The target was a cation-binding protein from Bacteroidota, possibly a single domain of it.

Target sequence: MAIKRNPSLQEYSKDHHQALLLCWKIQVGFSKGIAAERIKAYSDWFYENHILEHFQLEEKYMFPVLGNENKLVIQALEEHKILLALFTDTTQIETSLKQIQTLLKSHIRFEEQILFNEIQNAATPEELEKIAQFHSDKKYKDNLNDVFWR

Starting minibinder sequence: MPSRARRRILRLLRMARRIRRRQRRAGGGDAEEIAEELEELVELREEFLEDDELYKNLTDEEYELYEEFRDVFWDII

A model of the two together, with the target as the first chain:
């Protein structure tokens, strides 16, 4: 049964769309034999400009709706921790990029299909207002300096 | 009369299902043709989601259809 995304969470779901595109770009880059350093440069830009803030907003405004002892929040926090370590790894670039692709995809699926549904059902109107208030309204602008996935 | 949103989502869903069928065939399909079709699908999905007024105003039924597309998309990407 599909559950409509609450308007207060829609911008966070749009962030997830761009993260799925990152996963696809990584996959395509490797399938085309693109040097891992080029893929890493894009991944670093995406981490610094989108992923870090996205995770921080979730941790500050969304996860507290369910609380830190909630098992879904514990899972999300652990996956955030692992992903941030992968994004910042400079020693095993190819391995880390492939692990990002797999884990970030499954993490987004978990959030969209399970966690966000639970959060929007439990949140008070005041919590929903805070969640929406602190997300930027600006439109996503992709980094087109090296479009290796084309 | 289906809305513009519904028509765009149905196009996305049909493309995604076709790609999934090609990926699942025994012996595989033409890998390069499948990759080109997937790239086109990703671009169309991006265009749909960049239309903020359209996405934010999806009816419940349109959102259910979008969720169906998203499930298939997750299988093929």
């Amino acid at each position: 049964m599909a559950i409509k995304r609450n308007p207060s969470l829609q911008e966070y779901s749009k962030d997830h769309h761009q993260a799925l595109l990152l996963c696809w770009k990584i996959q395509v880059g490797f399938s085309k034999g693109i040097a891992a350093e080029r893929i890493k440069a894009y991944s670093d830009w995406f981490y610094e400009n989108h992923i870090l803030e996205h995770f921080q907003l979730e941790e500050k405004y969304m996860f507290p709706v369910l609380g830190n002892e909630n098992k879904l929040v514990i899972q999300a926090l652990e996956e955030h921790k692992i992903l941030l370590a992968l994004f910042t790894d400079t020693t095993q670039i190819e391995t880390s990029l492939k692990q990002i692709q797999t884990l970030l995809k499954s993490h987004i699926r978990f959030e969209e299909q399970i966690l966000f549904n639970e959060i929007q059902n439990a949140a008070t109107p005041e919590e929903l207002e805070k969640i929406a208030q602190f997300h930027s309204d600006k439109k996503y602008k992709d980094n087109l300096n090296d479009v290796f996935w084309r | 009369m289906p809305s513009r949103a519904r028509r765009r989502i149905l196009r996305l869903l049909r493309m995604a299902r076709r790609i999934r069928r090609r990926q699942r065939r025994a012996g595989g399909g033409d890998a390069e043709e499948i990759a080109e079709e997937l790239e086109e699908l990703v671009e169309l999905r991006e265009e749909f989601l960049e239309d903020d007024e359209l996405y934010k105003n999806l009816t419940d039924e349109e959102y259910e259809l979008y969720e169906e597309f998203r499930d298939v998309f997750w299988d093929i990407i």

All structures and binding outcomes below were computed, not measured.

## Mutant 1: R45M+L49S

R45M+L49S was predicted to bind far more tightly than the starting sequence. In binder helix 2, methionine kept arginine's packing against target H17 without its hydrogen bond, while position 49 moved from H17 to target K14. Removing a positive charge near this lysine may have helped, although neither substitution was tested alone. The mutant became the parent sequence.

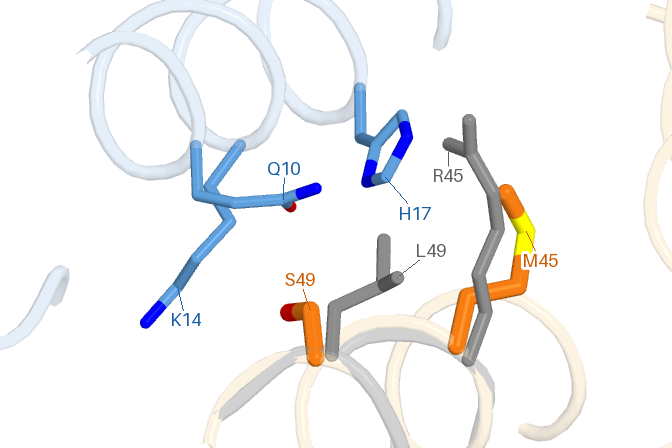
R45M+L49S near target Q10, K14 and H17, with the old binder superposed on the new pose (old side chains gray, new orange, target residues blue). Each close-up shows one of several predicted models, with close polar atoms joined by dashes; the text follows the consensus of the predictions, so the two can differ.

## Mutant 2: Q23L+V42L

The sequence containing Q23L+V42L was predicted to bind more loosely than the parent sequence. Binder position 23, in helix 1, lost a marginal contact with target W24. L42 reached target H17 as well as L21, but binder E46 lost its hydrogen bond to target Q18, perhaps through crowding.

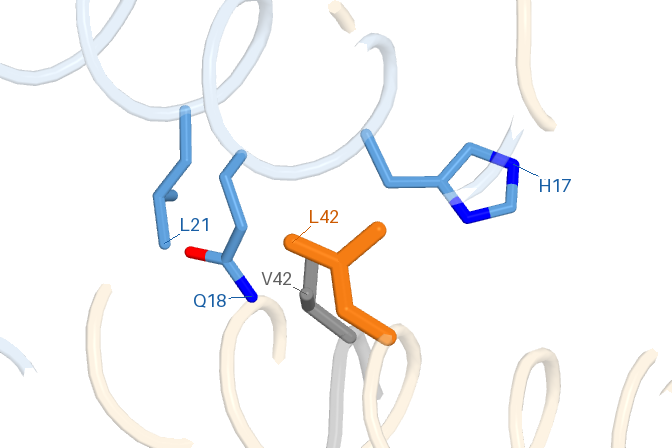
V42L with target H17, Q18 and L21.

## Mutant 3: L38V

L38V shifted predicted binding downward. In helix 2, leucine had spanned target L21 and W24, whereas the shorter, β-branched valine reached only W24. The binder repositioned, suggesting that side-chain shape mattered here as well as hydrophobicity.

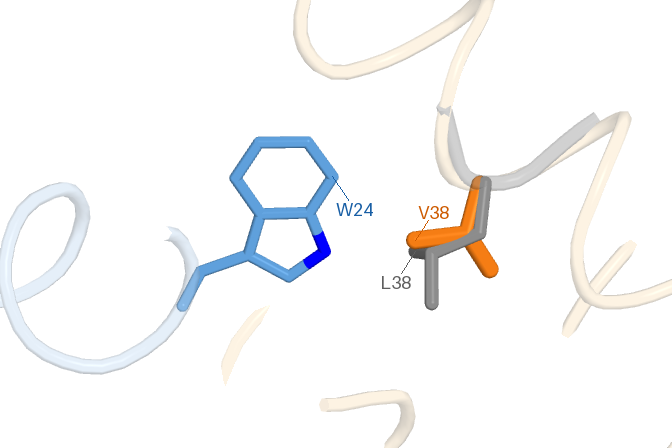
L38V with target W24, the old binder superposed on the new pose.

## Mutant 4: I76S

The computed effect of I76S was a reduction in binding. Isoleucine, in helix 4, had only grazed target W24, and serine made no persistent contact. Neighboring binder I77 lost contact with target L21, so I76 may have supported the binder's hydrophobic C-terminal end.

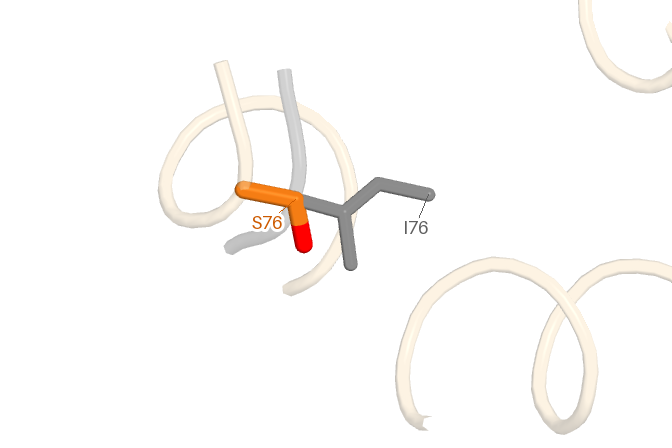
I76S, with no target residue close enough to be drawn.

## Mutant 5: A35G

A35G appeared to impair modelled binding. The alanine methyl group had rested against target W24, which glycine scarcely reached. Losing this nonpolar contact, along with glycine's tendency to destabilize helices, could account for the decline.

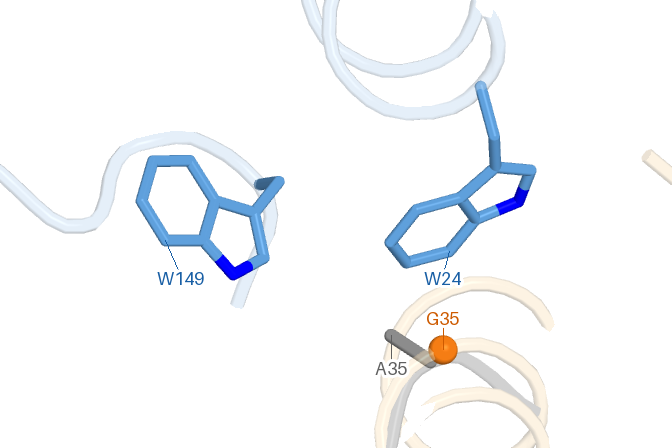
A35G with target W24 and W149.

## Mutant 6: L38W

L38W was expected to lower affinity. Like valine, tryptophan retained target W24, lost L21 and changed the binding pose. With both smaller and larger side chains faring worse, leucine seemed to offer the better fit.

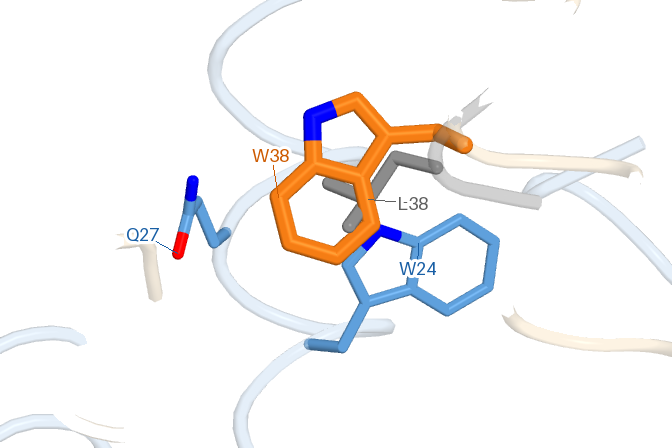
L38W with target W24 and Q27, the old binder superposed on the new pose.

## Mutant 7: E32D+V42L

E32D+V42L was likely looser than the parent sequence in the model. The shorter aspartate, in helix 2, no longer reached target R150. L42 added contacts with target H17 and W24, but binder A35 left W24 and binder L38 left L21. Both V42L mutants carried a second substitution, so leucine's own effect remained unresolved.

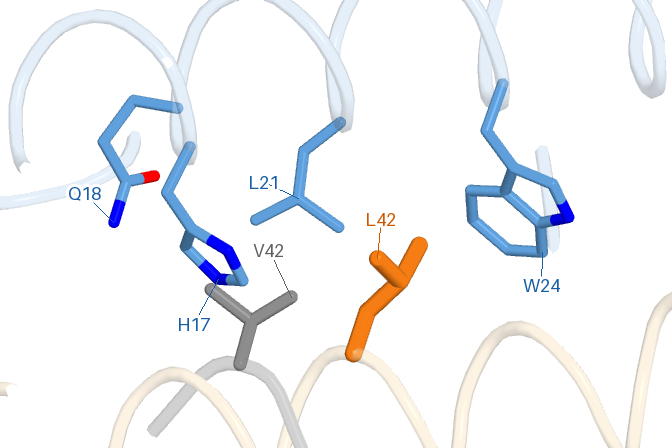
V42L with target H17, Q18, L21 and W24.

## Mutant 8: E32K+V42P

The sequence containing E32K+V42P bound more loosely in the prediction. The new lysine retained only slight contact with target R150, consistent with like-charge repulsion. Proline still touched target L21 but, lacking an amide hydrogen, may have distorted helix 2.

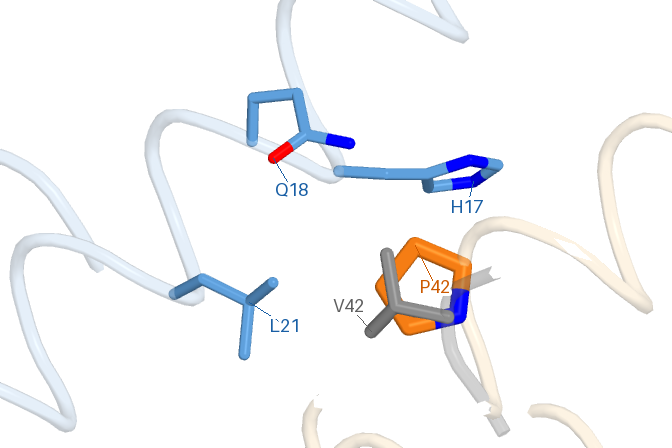
V42P with target H17, Q18 and L21.

## Mutant 9: L38F+E50K

L38F+E50K sent predicted binding sharply downward. Phenylalanine kept target W24 but lost L21, as the other replacements had. Charge reversal at position 50, in helix 2, abolished salt bridges to target K14 and K139, and the binder moved. Placing lysine near these lysines plausibly added to the penalty.

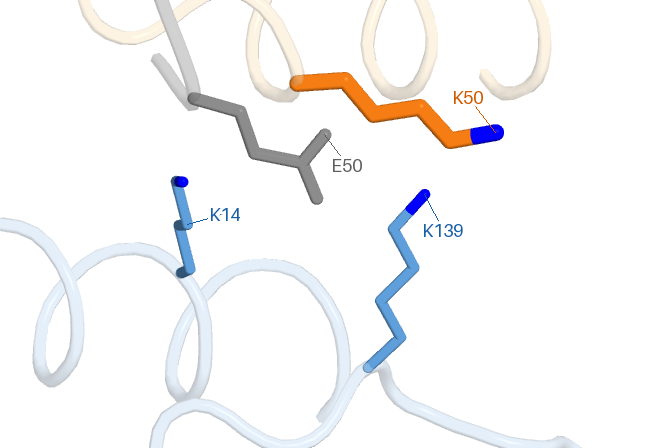
E50K with target K14 and K139.

## Mutant 10: I34V+Y55Q

The predicted effect of I34V+Y55Q was weaker binding. Position 34 lost only a glancing contact with target W24. In helix 3, Y55 had lain against target K4 and Q10 and hydrogen-bonded to Q10 and the R5 backbone, whereas glutamine merely brushed target K14. The pose changed, with loss of the ring the likelier cause.

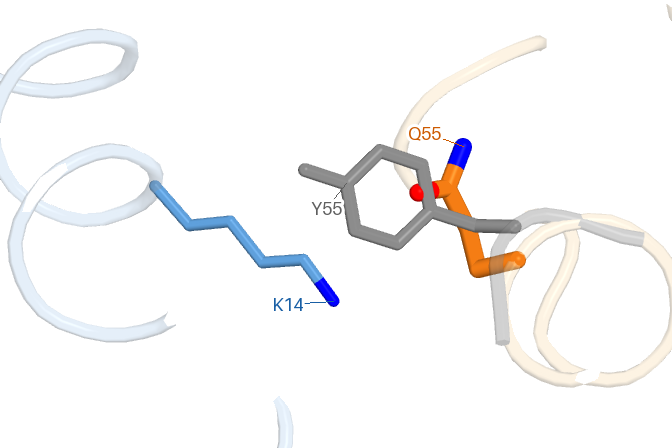
Y55Q with target K14, the old binder superposed on the new pose.

## Mutant 11: L38F+E39Y

L38F+E39Y appeared to weaken computed binding. F38 again missed target L21, and the binder shifted. Y39 contacted target W24, W149 and R150 and removed a negative charge near target D142, but traded the R150 salt bridge for a hydrogen bond. Any benefit from tyrosine could have been masked by L38F.

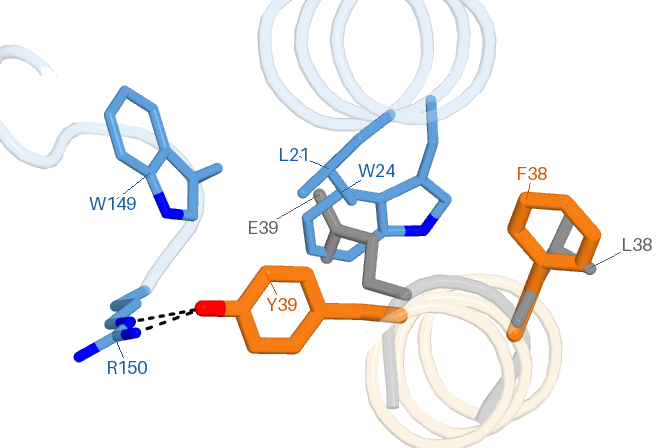
L38F+E39Y with target L21, W24, W149 and R150, the old binder superposed on the new pose.

## Mutant 12: W74M

W74M was expected to raise affinity. In helix 4, tryptophan had contacted target L20, K105, I108 and R109. Methionine kept L20 and R109 and formed a backbone hydrogen bond with K105. The smaller, flexible side chain may have let the binder reseat: E39 and V42 gained target W24, while the E32–R150, A35–W24 and L38–L21 binder–target contacts disappeared. Similar rearrangements had accompanied poorer mutants, so they did not alone explain the gain. This mutant became the parent sequence.

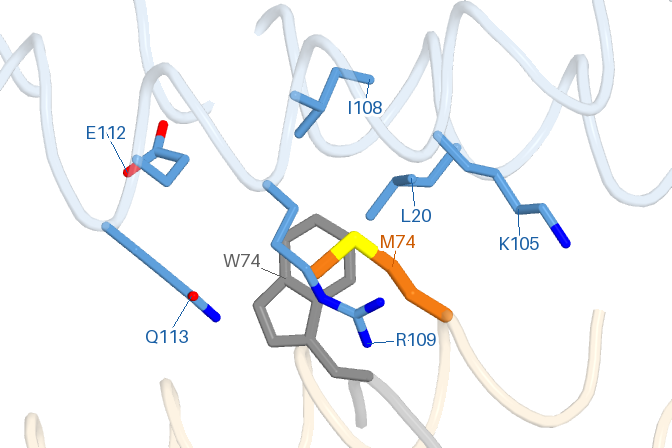
W74M with target L20, K105, I108, R109, E112 and Q113.

## Mutant 13: G27D

G27D was predicted to be about on par with the parent sequence. Neither residue at this binder loop position engaged the target consistently, which probably explained the tolerance. The substitution was not retained.

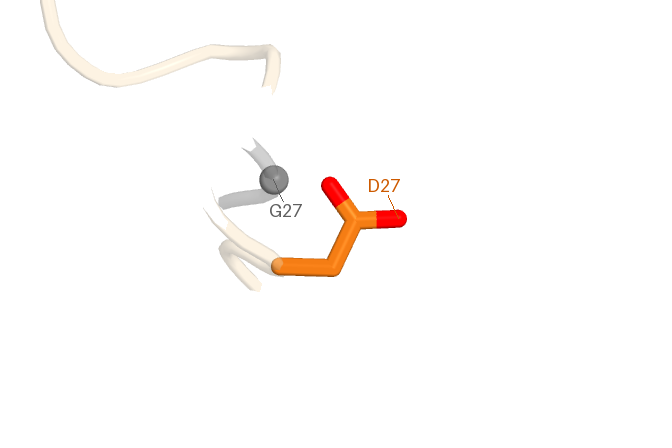
G27D, with no target residue close enough to be drawn.

## Mutant 14: D52H

The sequence containing D52H was predicted to bind more tightly. In helix 3, aspartate's salt bridge to target K14 gave way to histidine packing against target K139. Binder M45 also gained target L21, and binder E46 formed a salt bridge with target K25. Together these contacts apparently outweighed the lost ion pair, and the mutant became the parent sequence.

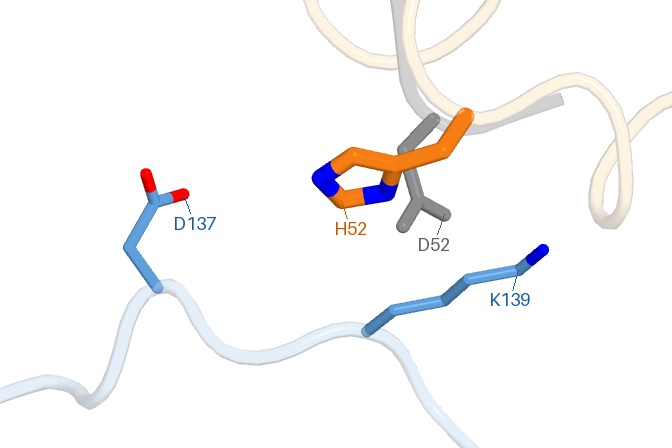
D52H with target D137 and K139, the old binder superposed on the new pose.

## Mutant 15: E46P+Y66M

E46P+Y66M drove modelled binding steeply downward. Proline removed salt bridges to target K25 and R150 and may have disrupted helix 2. In helix 4, methionine lost tyrosine's packing and hydrogen bond with target H17. Binder S49 also disengaged from H17, so two parts of the interface suffered at once.

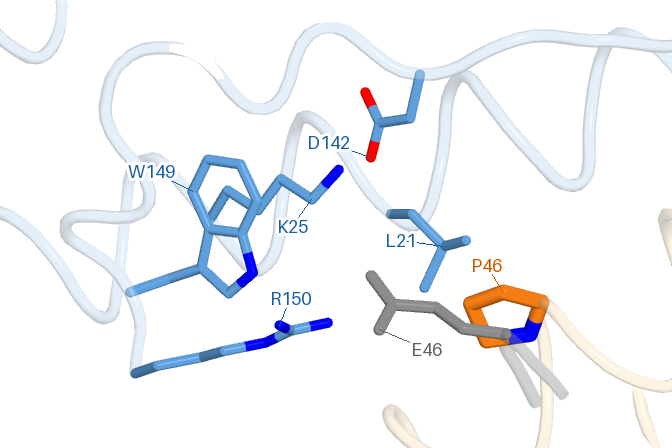
E46P with target L21, K25, D142, W149 and R150.

## Mutant 16: Y63Q+I77Q

The computed effect of Y63Q+I77Q was a large reduction in binding. In helix 4, Y63 had covered target R5, Q10 and K14, whereas glutamine touched only K4. The terminal I77 had nestled against target L20, W24 and K105, where glutamine made only backbone hydrogen bonds. The binder shifted, probably because both sites lost nonpolar surface.

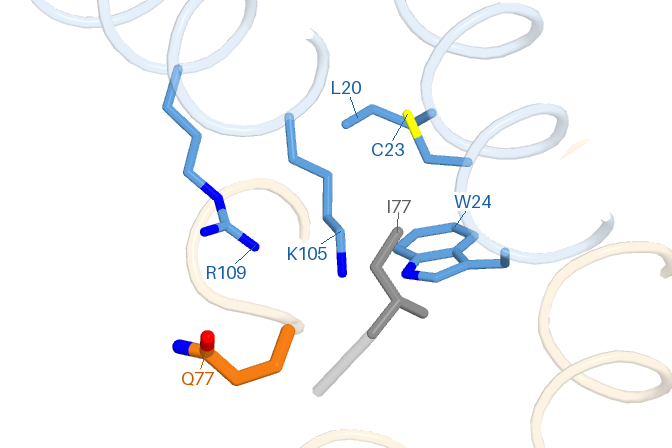
I77Q with target L20, C23, W24, K105 and R109.

## Mutant 17: M45E+Y66F

M45E+Y66F appeared to impair predicted binding. Glutamate hydrogen-bonded to target H17 but gave up methionine's contact with target L21. Phenylalanine stayed against H17 without the hydroxyl needed for tyrosine's hydrogen bond, and binder S49 also left H17. Either substitution could have been responsible.

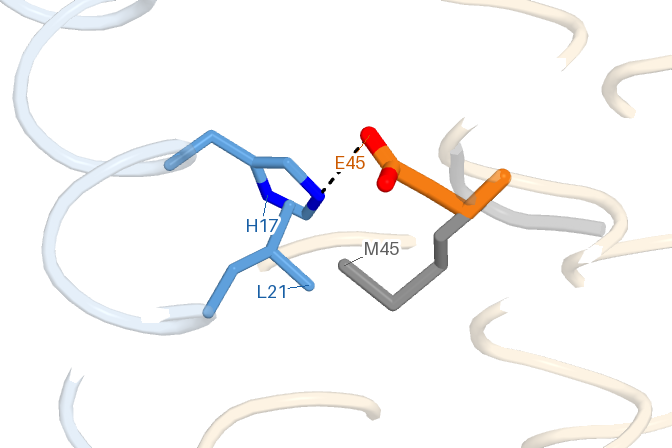
M45E with target H17 and L21.

## Mutant 18: M45Q+I77L

M45Q+I77L was expected to lower affinity greatly. Like glutamate, glutamine hydrogen-bonded to target H17 and lost L21, while binder S49 again left H17, suggesting that position 45 favored a nonpolar side chain. L77 kept target L20 and W24 but no longer packed against K105. These modest changes did not fully explain the size of the drop.

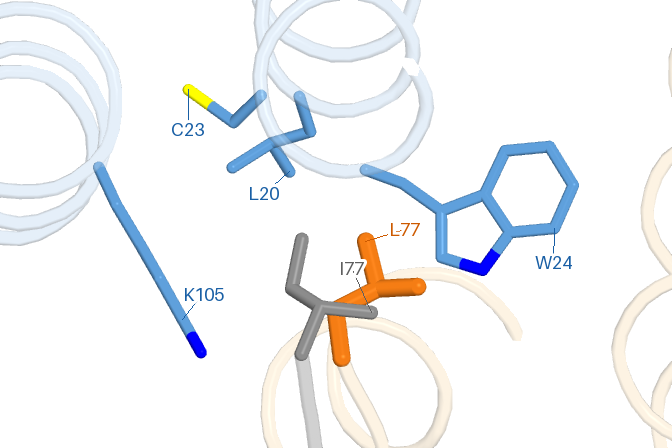
I77L with target L20, C23, W24 and K105.

## Mutant 19: Y63F

Y63F was predicted to bind more tightly than the parent sequence. Phenylalanine preserved contacts with target R5, Q10 and K14 and added S13. Binder D60 and R70 gained hydrogen bonds to target Q10 and S13, respectively. Removing the hydroxyl may have let the ring settle closer, and the substitution was retained.

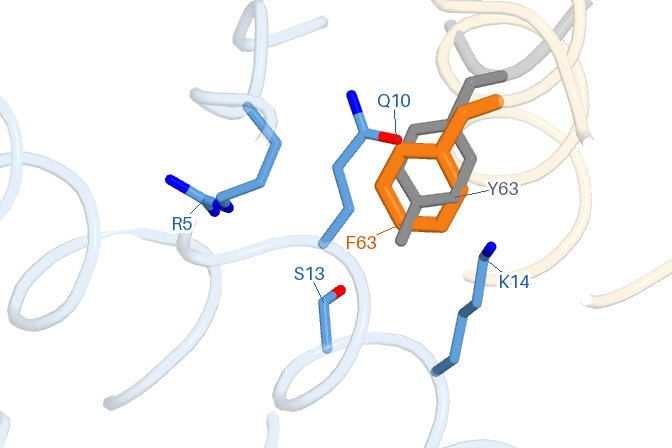
Y63F with target R5, Q10, S13 and K14.

## Resulting design and interface preferences

The best design carried R45M+L49S+D52H+Y63F+W74M. It had a confidently modelled interface and was predicted to bind far more tightly than the starting sequence.

Final sequence: MPSRARRRILRLLRMARRIRRRQRRAGGGDAEEIAEELEELVELMEEFSEDHELYKNLTDEEFELYEEFRDVFMDII

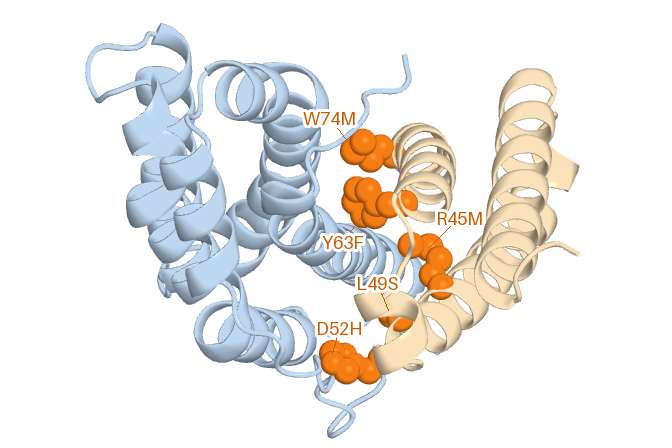
The final complex, with the target pale blue, the binder pale orange and side chains differing from the start as orange spheres.

The predictions favored nonpolar side chains of suitable shape over target L20, L21 and W24: binder L38, V42 and M45 from helix 2, and M74 and I77 near the C terminus. Target H17 was held by binder M45 and by the hydroxyl-bearing S49 and Y66. Rings suited binder positions 52, 55 and 63, with histidine against target K139, tyrosine against K14 and H17, and phenylalanine against R5, Q10, S13 and K14. Complementary charges completed the interface, pairing binder E46 with target K25 and R150, E67 with R5, R70 with E112, and D75 with R109, although the binder's contacts at 67, 70 and 75 were never tested by substitution.

Single substitutions argued against glycine at binder position 35, valine or tryptophan at 38, and serine at 76. Paired substitutions suggested, less conclusively, avoiding proline in helix 2, lysine at 32 or 50, polar residues at 45, glutamine at 55 or 63, loss of tyrosine at 66, and replacement of I77.